Side chains at the interface of a minibinder and a DinB family protein

A tryptophan sits on a strand of our target, a DinB family protein, offering its broad ring to a binder. The same site holds more aromatic side chains, several loops and some polar helical surface. We try to fit it with variants of a 63-residue minibinder. Every structure and outcome here is computed, so treat the effects on binding as plausible guesses that have not been measured.

The target sequence: MDVLKSIIAEFDSETESTRKLLNAIPDGADFSWKPHDKSMTLGKLANHVADCTGDWAVHALTTDRLDWTPDMAPADYKNKADLLAQFEAKLATAKSALSAMTPEKWDSNWKFVAGDQTWIDDTKYNVMRTWVLNHMIHHRAQLGVYLRLLGTKIPGMYGPSADEMPAEQPAEVA

The starting binder, our first running best: PRRPWKDLTPEEREARRKEDIRIIYGFIYLFPGIDLDKDEAVERVNKGAAAFKVIEEQIELNR

Computed backbone of the complex, before any changes:
Amino acid sequence: MDVLKSIIAEFDSETESTRKLLNAIPDGADFSWKPHDKSMTLGKLANHVADCTGDWAVHALTTDRLDWTPDMAPADYKNKADLLAQFEAKLATAKSALSAMTPEKWDSNWKFVAGDQTWIDDTKYNVMRTWVLNHMIHHRAQLGVYLRLLGTKIPGMYGPSADEMPAEQPAEVA
Amino acid sequence: PRRPWKDLTPEEREARRKEDIRIIYGFIYLFPGIDLDKDEAVERVNKGAAAFKVIEEQIELNR
Repeated sequence: MDVLKSIIAEFDSETESTRKLLNAIPDGADFSWKPHDKSMTLGKLANHVADCTGDWAVHALTTDRLDWTPDMAPADYKNKADLLAQFEAKLATAKSALSAMTPEKWDSNWKFVAGDQTWIDDTKYNVMRTWVLNHMIHHRAQLGVYLRLLGTKIPGMYGPSADEMPAEQPAEVA
Repeated sequence: PRRPWKDLTPEEREARRKEDIRIIYGFIYLFPGIDLDKDEAVERVNKGAAAFKVIEEQIELNR
């Protein structure tokens, strides 16, 4: 099995699913809303989901390490239109970087460093697997719940949602 | 274990502060689901508190 072709195909299919969910955010959504005092706001969660295939992917694919500093702020786009525009722009950059990868680069390590702490030190393949794909999918599931709580229709992930099923047999929600 | 804050030179304190600020910001970026009070954490680090102690205390208070 060609694991490099497989992860690239997965990146493409999973980012398409993410695009569908981000587009389901209501145009006038309140990005400061949250379902619980200890939860992320809608804006923080949506920005984090969108940036998994953006800055996270670009850093992992194009550098040997990220040394975090106070001037590196997380993405914080305040509305759907700006969020989507930046998602698409950063995704295009990540796809370009992905196409330039070699088997040797995939096996090389990438580090996330904050002060004297090395929080991530793994192959670029494993970083892309865990911190880009799995991380995005995890938080994307949370975003789906947020949008359902806001009363919006949501697209299916790996199968139809209740909004996509015929009225006589709606899908069970997990 | 780290040398006590009181025993550090001004230069060592500045280096320690910069290091711990990076730890605070890196933690916020990496774990956005944990509601860390960034402004309080930075203020405490500027006064000599260790970043991990501040993080641990804020997590314990939110249990």

What happens if we add a methyl group in the binder's first helix, with G26A? The mutant ranks lower. G26 only grazes the target's W68, F112 and A114, and with alanine there the binder cannot be placed reliably. Glycine has no side chain, so its faint contact may mean that the helix lies too close to the target to leave room for one.

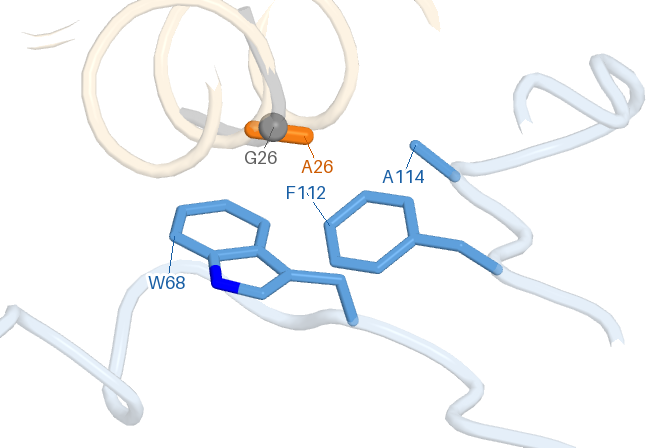
G26A beside the target's W68, F112 and A114, with the old side chain in gray, the new one in orange and target residues in blue. Only one of the repeated predictions is pictured each time, with dashes for its possible hydrogen bonds; a bond that most other predictions lack is treated as absent in the text.

How does P32L fare, in the loop after that helix? It is predicted to be damaging. The proline rests against the target's M40 and H48, while the leucine mutant has no dependable bound arrangement. Both residues are nonpolar, but proline's ring also restrains the backbone, which may hold this loop in shape.

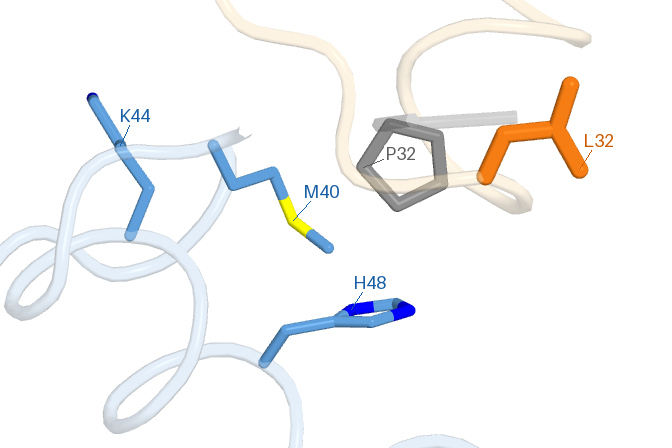
P32L with the target's M40, K44 and H48.

Suppose we trade a charge for a hydrocarbon in the first helix, with R22L? This ranks lower. Arginine lies against the target's loop at G115, and with leucine the binder's position becomes uncertain. A flexible chain with a polar tip plausibly suits that loop better than a branched, greasy one.

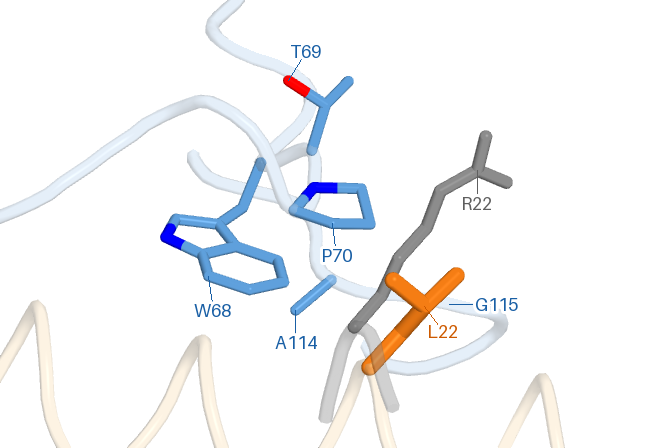
R22L near the target's T69, P70 and G115.

What about shortening an acid in the same helix, with E19D? The mutant ranks higher and becomes the running best. Glutamate touches the target's G115 and hydrogen bonds to the backbone of D116. Aspartate loses that bond but nestles against both residues, despite bringing its negative charge near that of D116. Elsewhere, the binder's I23 gains contact with the target's W119 as the binder's F31 loses it. A closer fit may outweigh the repulsion.

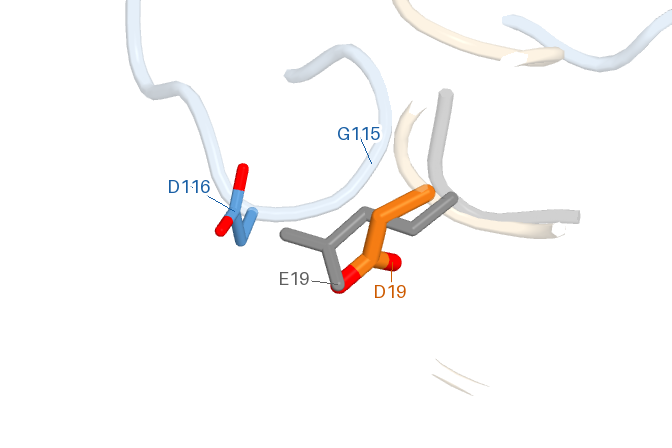
E19D beside the target's G115 and D116.

With D19 carried forward, what does an aromatic ring do in the loop, as P32F? It ranks far lower. In the running best, P32 meets the target's M40 and H48, and its backbone hydrogen bonds to the target's K44. Phenylalanine yields no trustworthy complex, perhaps because it adds bulk while freeing the backbone.

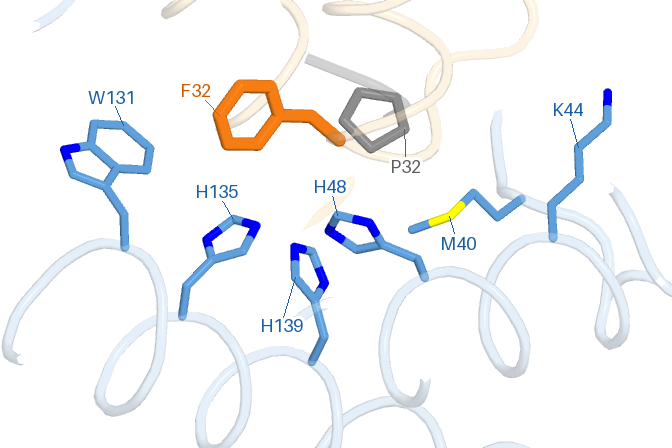
P32F among the target's M40, K44, H48, W131, H135 and H139.

And if we enlarge a ring on the first helix, with Y29W? The mutation is predicted to be damaging. Tyrosine sits among the target's W56, W68, P74 and F112 and hydrogen bonds to W56. Tryptophan keeps those neighbours and reaches the target's L66, while the binder's D35 gains a salt bridge to the target's K44. The bond to W56 is gone, however, suggesting that a well placed hydroxyl is worth more here than added contact.

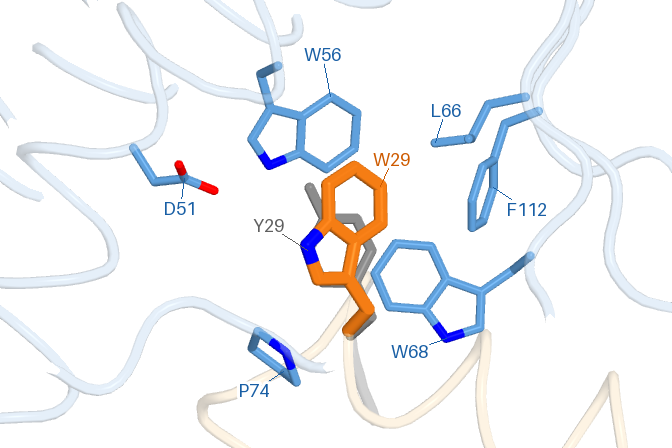
Y29W with the target's W56, L66, W68, P74 and F112.

Where does a polar loop residue, P32Q, leave us? Far lower in the ranking. No reliable arrangement emerges to replace proline's contacts with the target's M40, K44 and H48. Aliphatic, aromatic and polar replacements all fall short, which points to proline's compact, constrained shape as the useful feature.

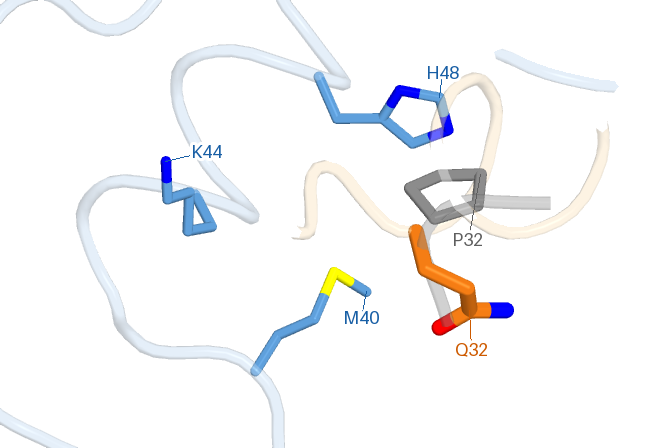
P32Q beside the target's M40, K44 and H48.

What comes of N62W, near the end of the binder's third helix? This mutant ranks lower. N62 hydrogen bonds through its backbone to the target's K38, and with tryptophan the docking is uncertain. Tryptophan has the same backbone atoms, so that contact alone does not explain the result.

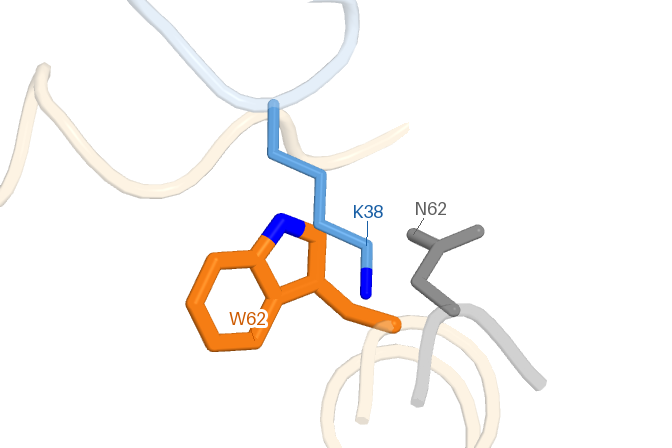
N62W with the target's K38.

How about L30Q, an amide of similar size in the first helix? It is predicted to be severely damaging. Leucine lies among the target's W56, F112, W119 and W131, and the glutamine mutant finds no convincing placement. Burying an amide costs it its hydrogen bonds with water, and these rings probably offer little in return.

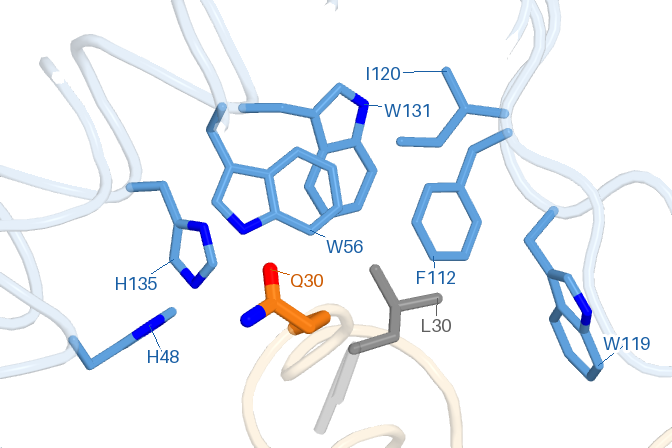
L30Q among the target's W56, F112, W119 and W131.

What follows from a small polar residue on that helix, I23S? The design ranks much lower. Isoleucine leans on the target's Q117 and W119, whereas serine leaves the complex poorly defined. Serine is presumably too short and too polar to cover this part of the strand.

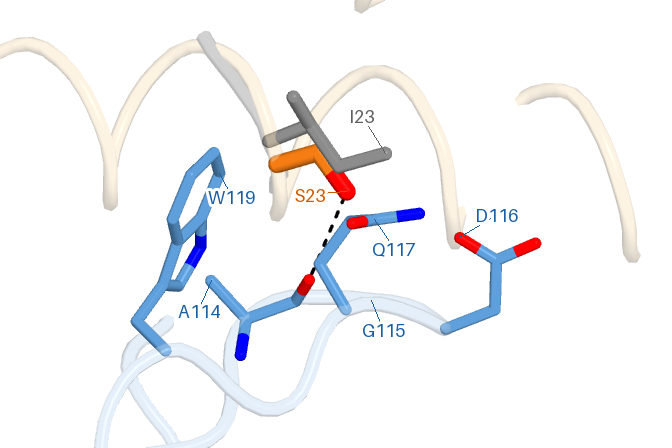
I23S near the target's A114, Q117 and W119.

Suppose we try a smaller ring in the first helix, Y29H? It ranks far lower, and the binder cannot be positioned with confidence. Histidine can form hydrogen bonds, but it probably cannot both reach the target's W56 and fill the space by W68, P74 and F112 as tyrosine does. Together with the tryptophan mutant, this suggests a site matched to tyrosine's length and shape.

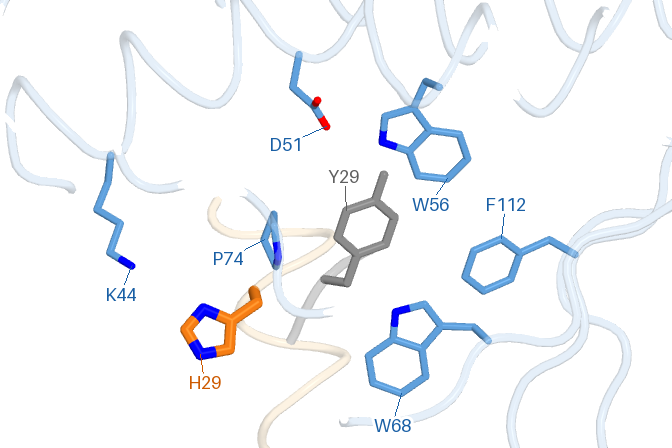
Y29H with the target's W56, W68, P74 and F112.

What does a sizeable hydrophobic side chain do in the first helix, as G26L? The predicted damage is large. Glycine skims the target's W68, F112, A114 and W119, and leucine gives no settled binding mode. Such neighbours would ordinarily welcome leucine, so lack of space is the likely trouble, as with alanine.

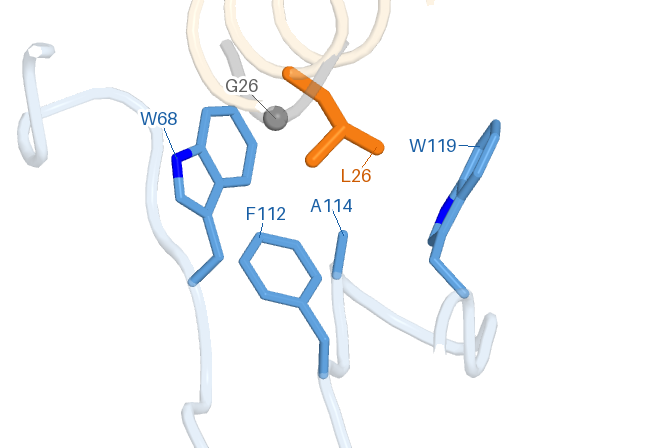
G26L beside the target's W68, F112, A114 and W119.

How does the helix take an aromatic residue in place of arginine, R22Y? The mutant ranks much lower. In the running best, R22 lies along the target's T69 and G115, but the tyrosine mutant's placement is too doubtful to read contacts from. Neither tyrosine nor leucine supplies arginine's flexible reach or positive charge, and either property could matter.

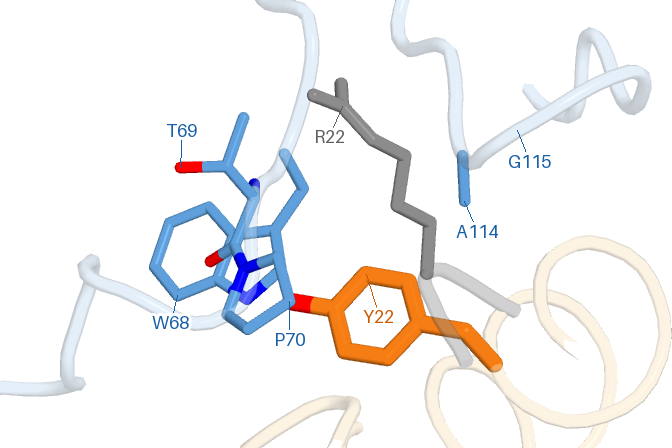
R22Y laid onto the earlier design's pose, near the target's T69, P70 and G115.

And the opposite kind of swap on that helix, a ring for a charge, F27K? It is predicted to be strongly damaging. Phenylalanine presses against the target's W119, and with lysine no clear complex emerges. A flexible, charged chain is probably a poor substitute for one ring against another.

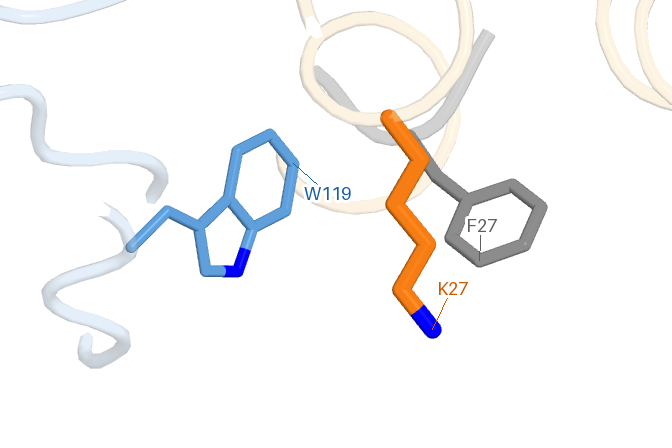
F27K with the target's W119.

What if a loop glycine becomes an acid, G33E? This is predicted to be advantageous, and the mutant becomes the running best. Glycine only brushes the target's K38 and M40. Glutamate settles against the target's M40 and H139 and hydrogen bonds to Q142. Unlike the binder's G26, this glycine apparently has room beside it and a polar partner within reach.

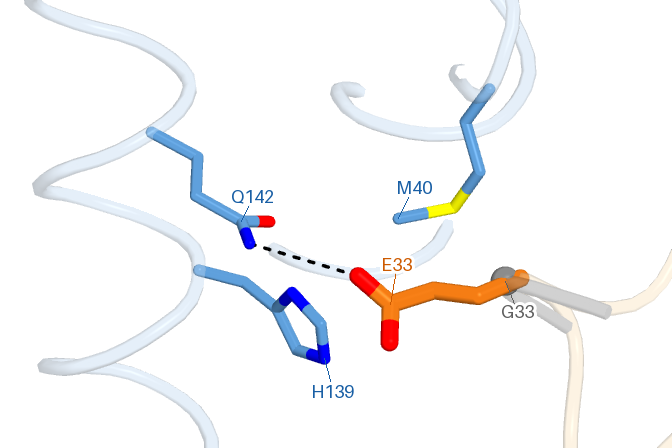
G33E with the target's M40, H139 and Q142.

With D19 and E33 both in place, how does G26L fare? It ranks far lower. This time leucine is seen against the target's W68, F112, A114 and W119, which glycine only skims, but the binder shifts. Its Y25, I28 and Y29 gain contacts with the target's W68, P74 and M72, respectively. Meanwhile its D19 leaves the target's G115 and D116, and its R2 loses a salt bridge to D116. Leucine seems to make room by pushing the helix out of its preferred position.

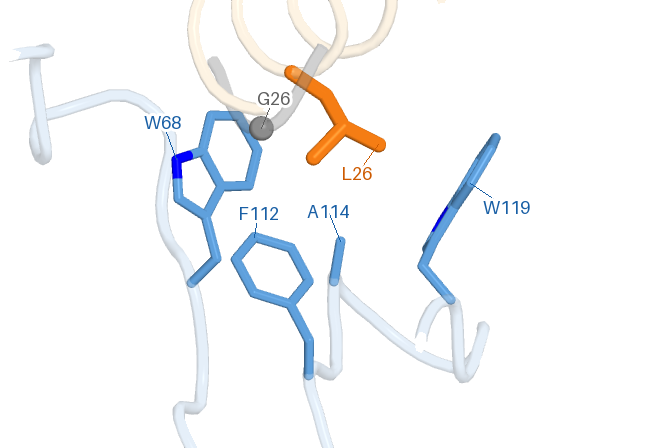
G26L among the target's W68, F112, A114 and W119.

What is the effect of a longer, neutral residue in the loop, D35Q? It is predicted to be tolerated, ranking about level, and the running best keeps D35. Aspartate has no consistent partner on the target, while glutamine hydrogen bonds to the target's K34 and to the backbone of D37, K38 and S39. These bonds may simply replace equally good ones with water.

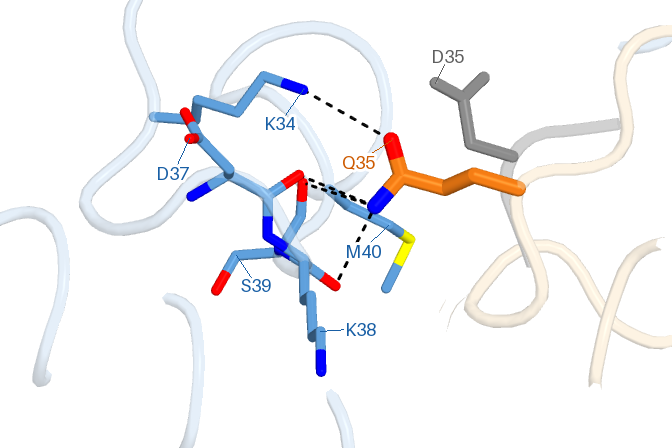
D35Q near the target's K34, D37, K38 and S39.

What happens when the third helix gives up a ring, in F52S? The mutant ranks lower. Phenylalanine covers the target's Q117 and W119, and serine makes no lasting contact. The third helix thus appears to help the first in covering this strand.

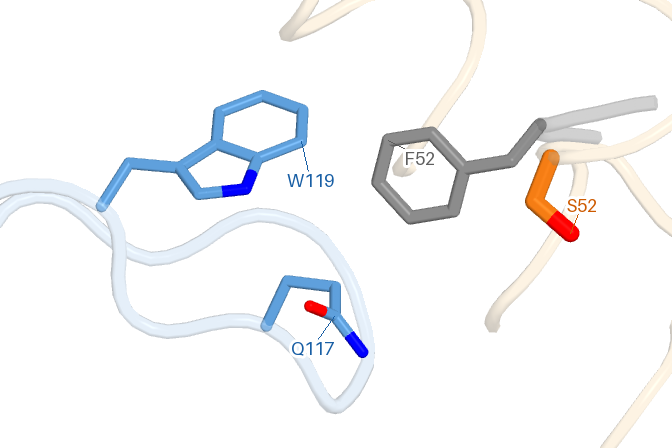
F52S beside the target's Q117 and W119.

How about turning an acid into its amide in the first helix, D19N? It ranks higher and is carried forward. Asparagine keeps aspartate's contacts with the target's G115 and D116, removes the like charge beside D116 and hydrogen bonds to that residue's backbone. These gains seem to outweigh the loss of the salt bridge between the binder's R2 and the target's D116.

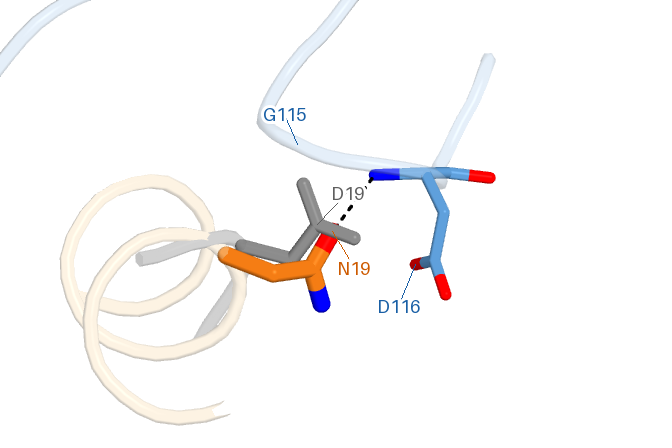
D19N beside the target's G115 and D116.

The best design overall differs from the start by E19N and G33E. It ranks far higher than the start, and its interface is predicted with confidence.

Its sequence: PRRPWKDLTPEEREARRKNDIRIIYGFIYLFPEIDLDKDEAVERVNKGAAAFKVIEEQIELNR

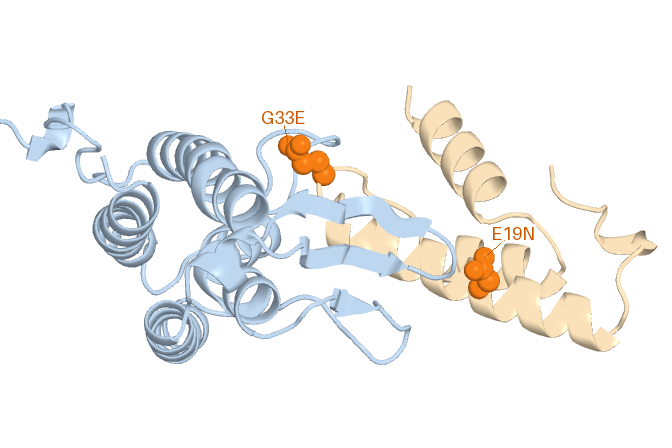
The whole final complex, with the target in pale blue, the binder in pale orange and the side chains changed by E19N and G33E as orange spheres.

So what does this target want from a binder? The predictions favor a helix laid closely across its aromatic patch, with leucine at binder position 30 among the rings, tyrosine at 29 bonding to the target's W56, and glycine at 26 where space appears tight. Isoleucine at 23 and phenylalanines at 27 and 52 provide nonpolar cover for the target's W119.

Around that core, they favor a short, neutral amide at binder position 19 beside the target's D116, arginine at 22, proline at 32, and glutamate at 33 reaching toward the target's H139 and Q142. Asparagine is preferred to tryptophan at 62, for reasons that remain unclear. They argue against adding bulk at 26, replacing the loop proline, exchanging the tyrosine for another ring, or putting polar side chains on the nonpolar face. They also caution against choosing a mutation just because it adds contacts, since such mutants can rank level or lower.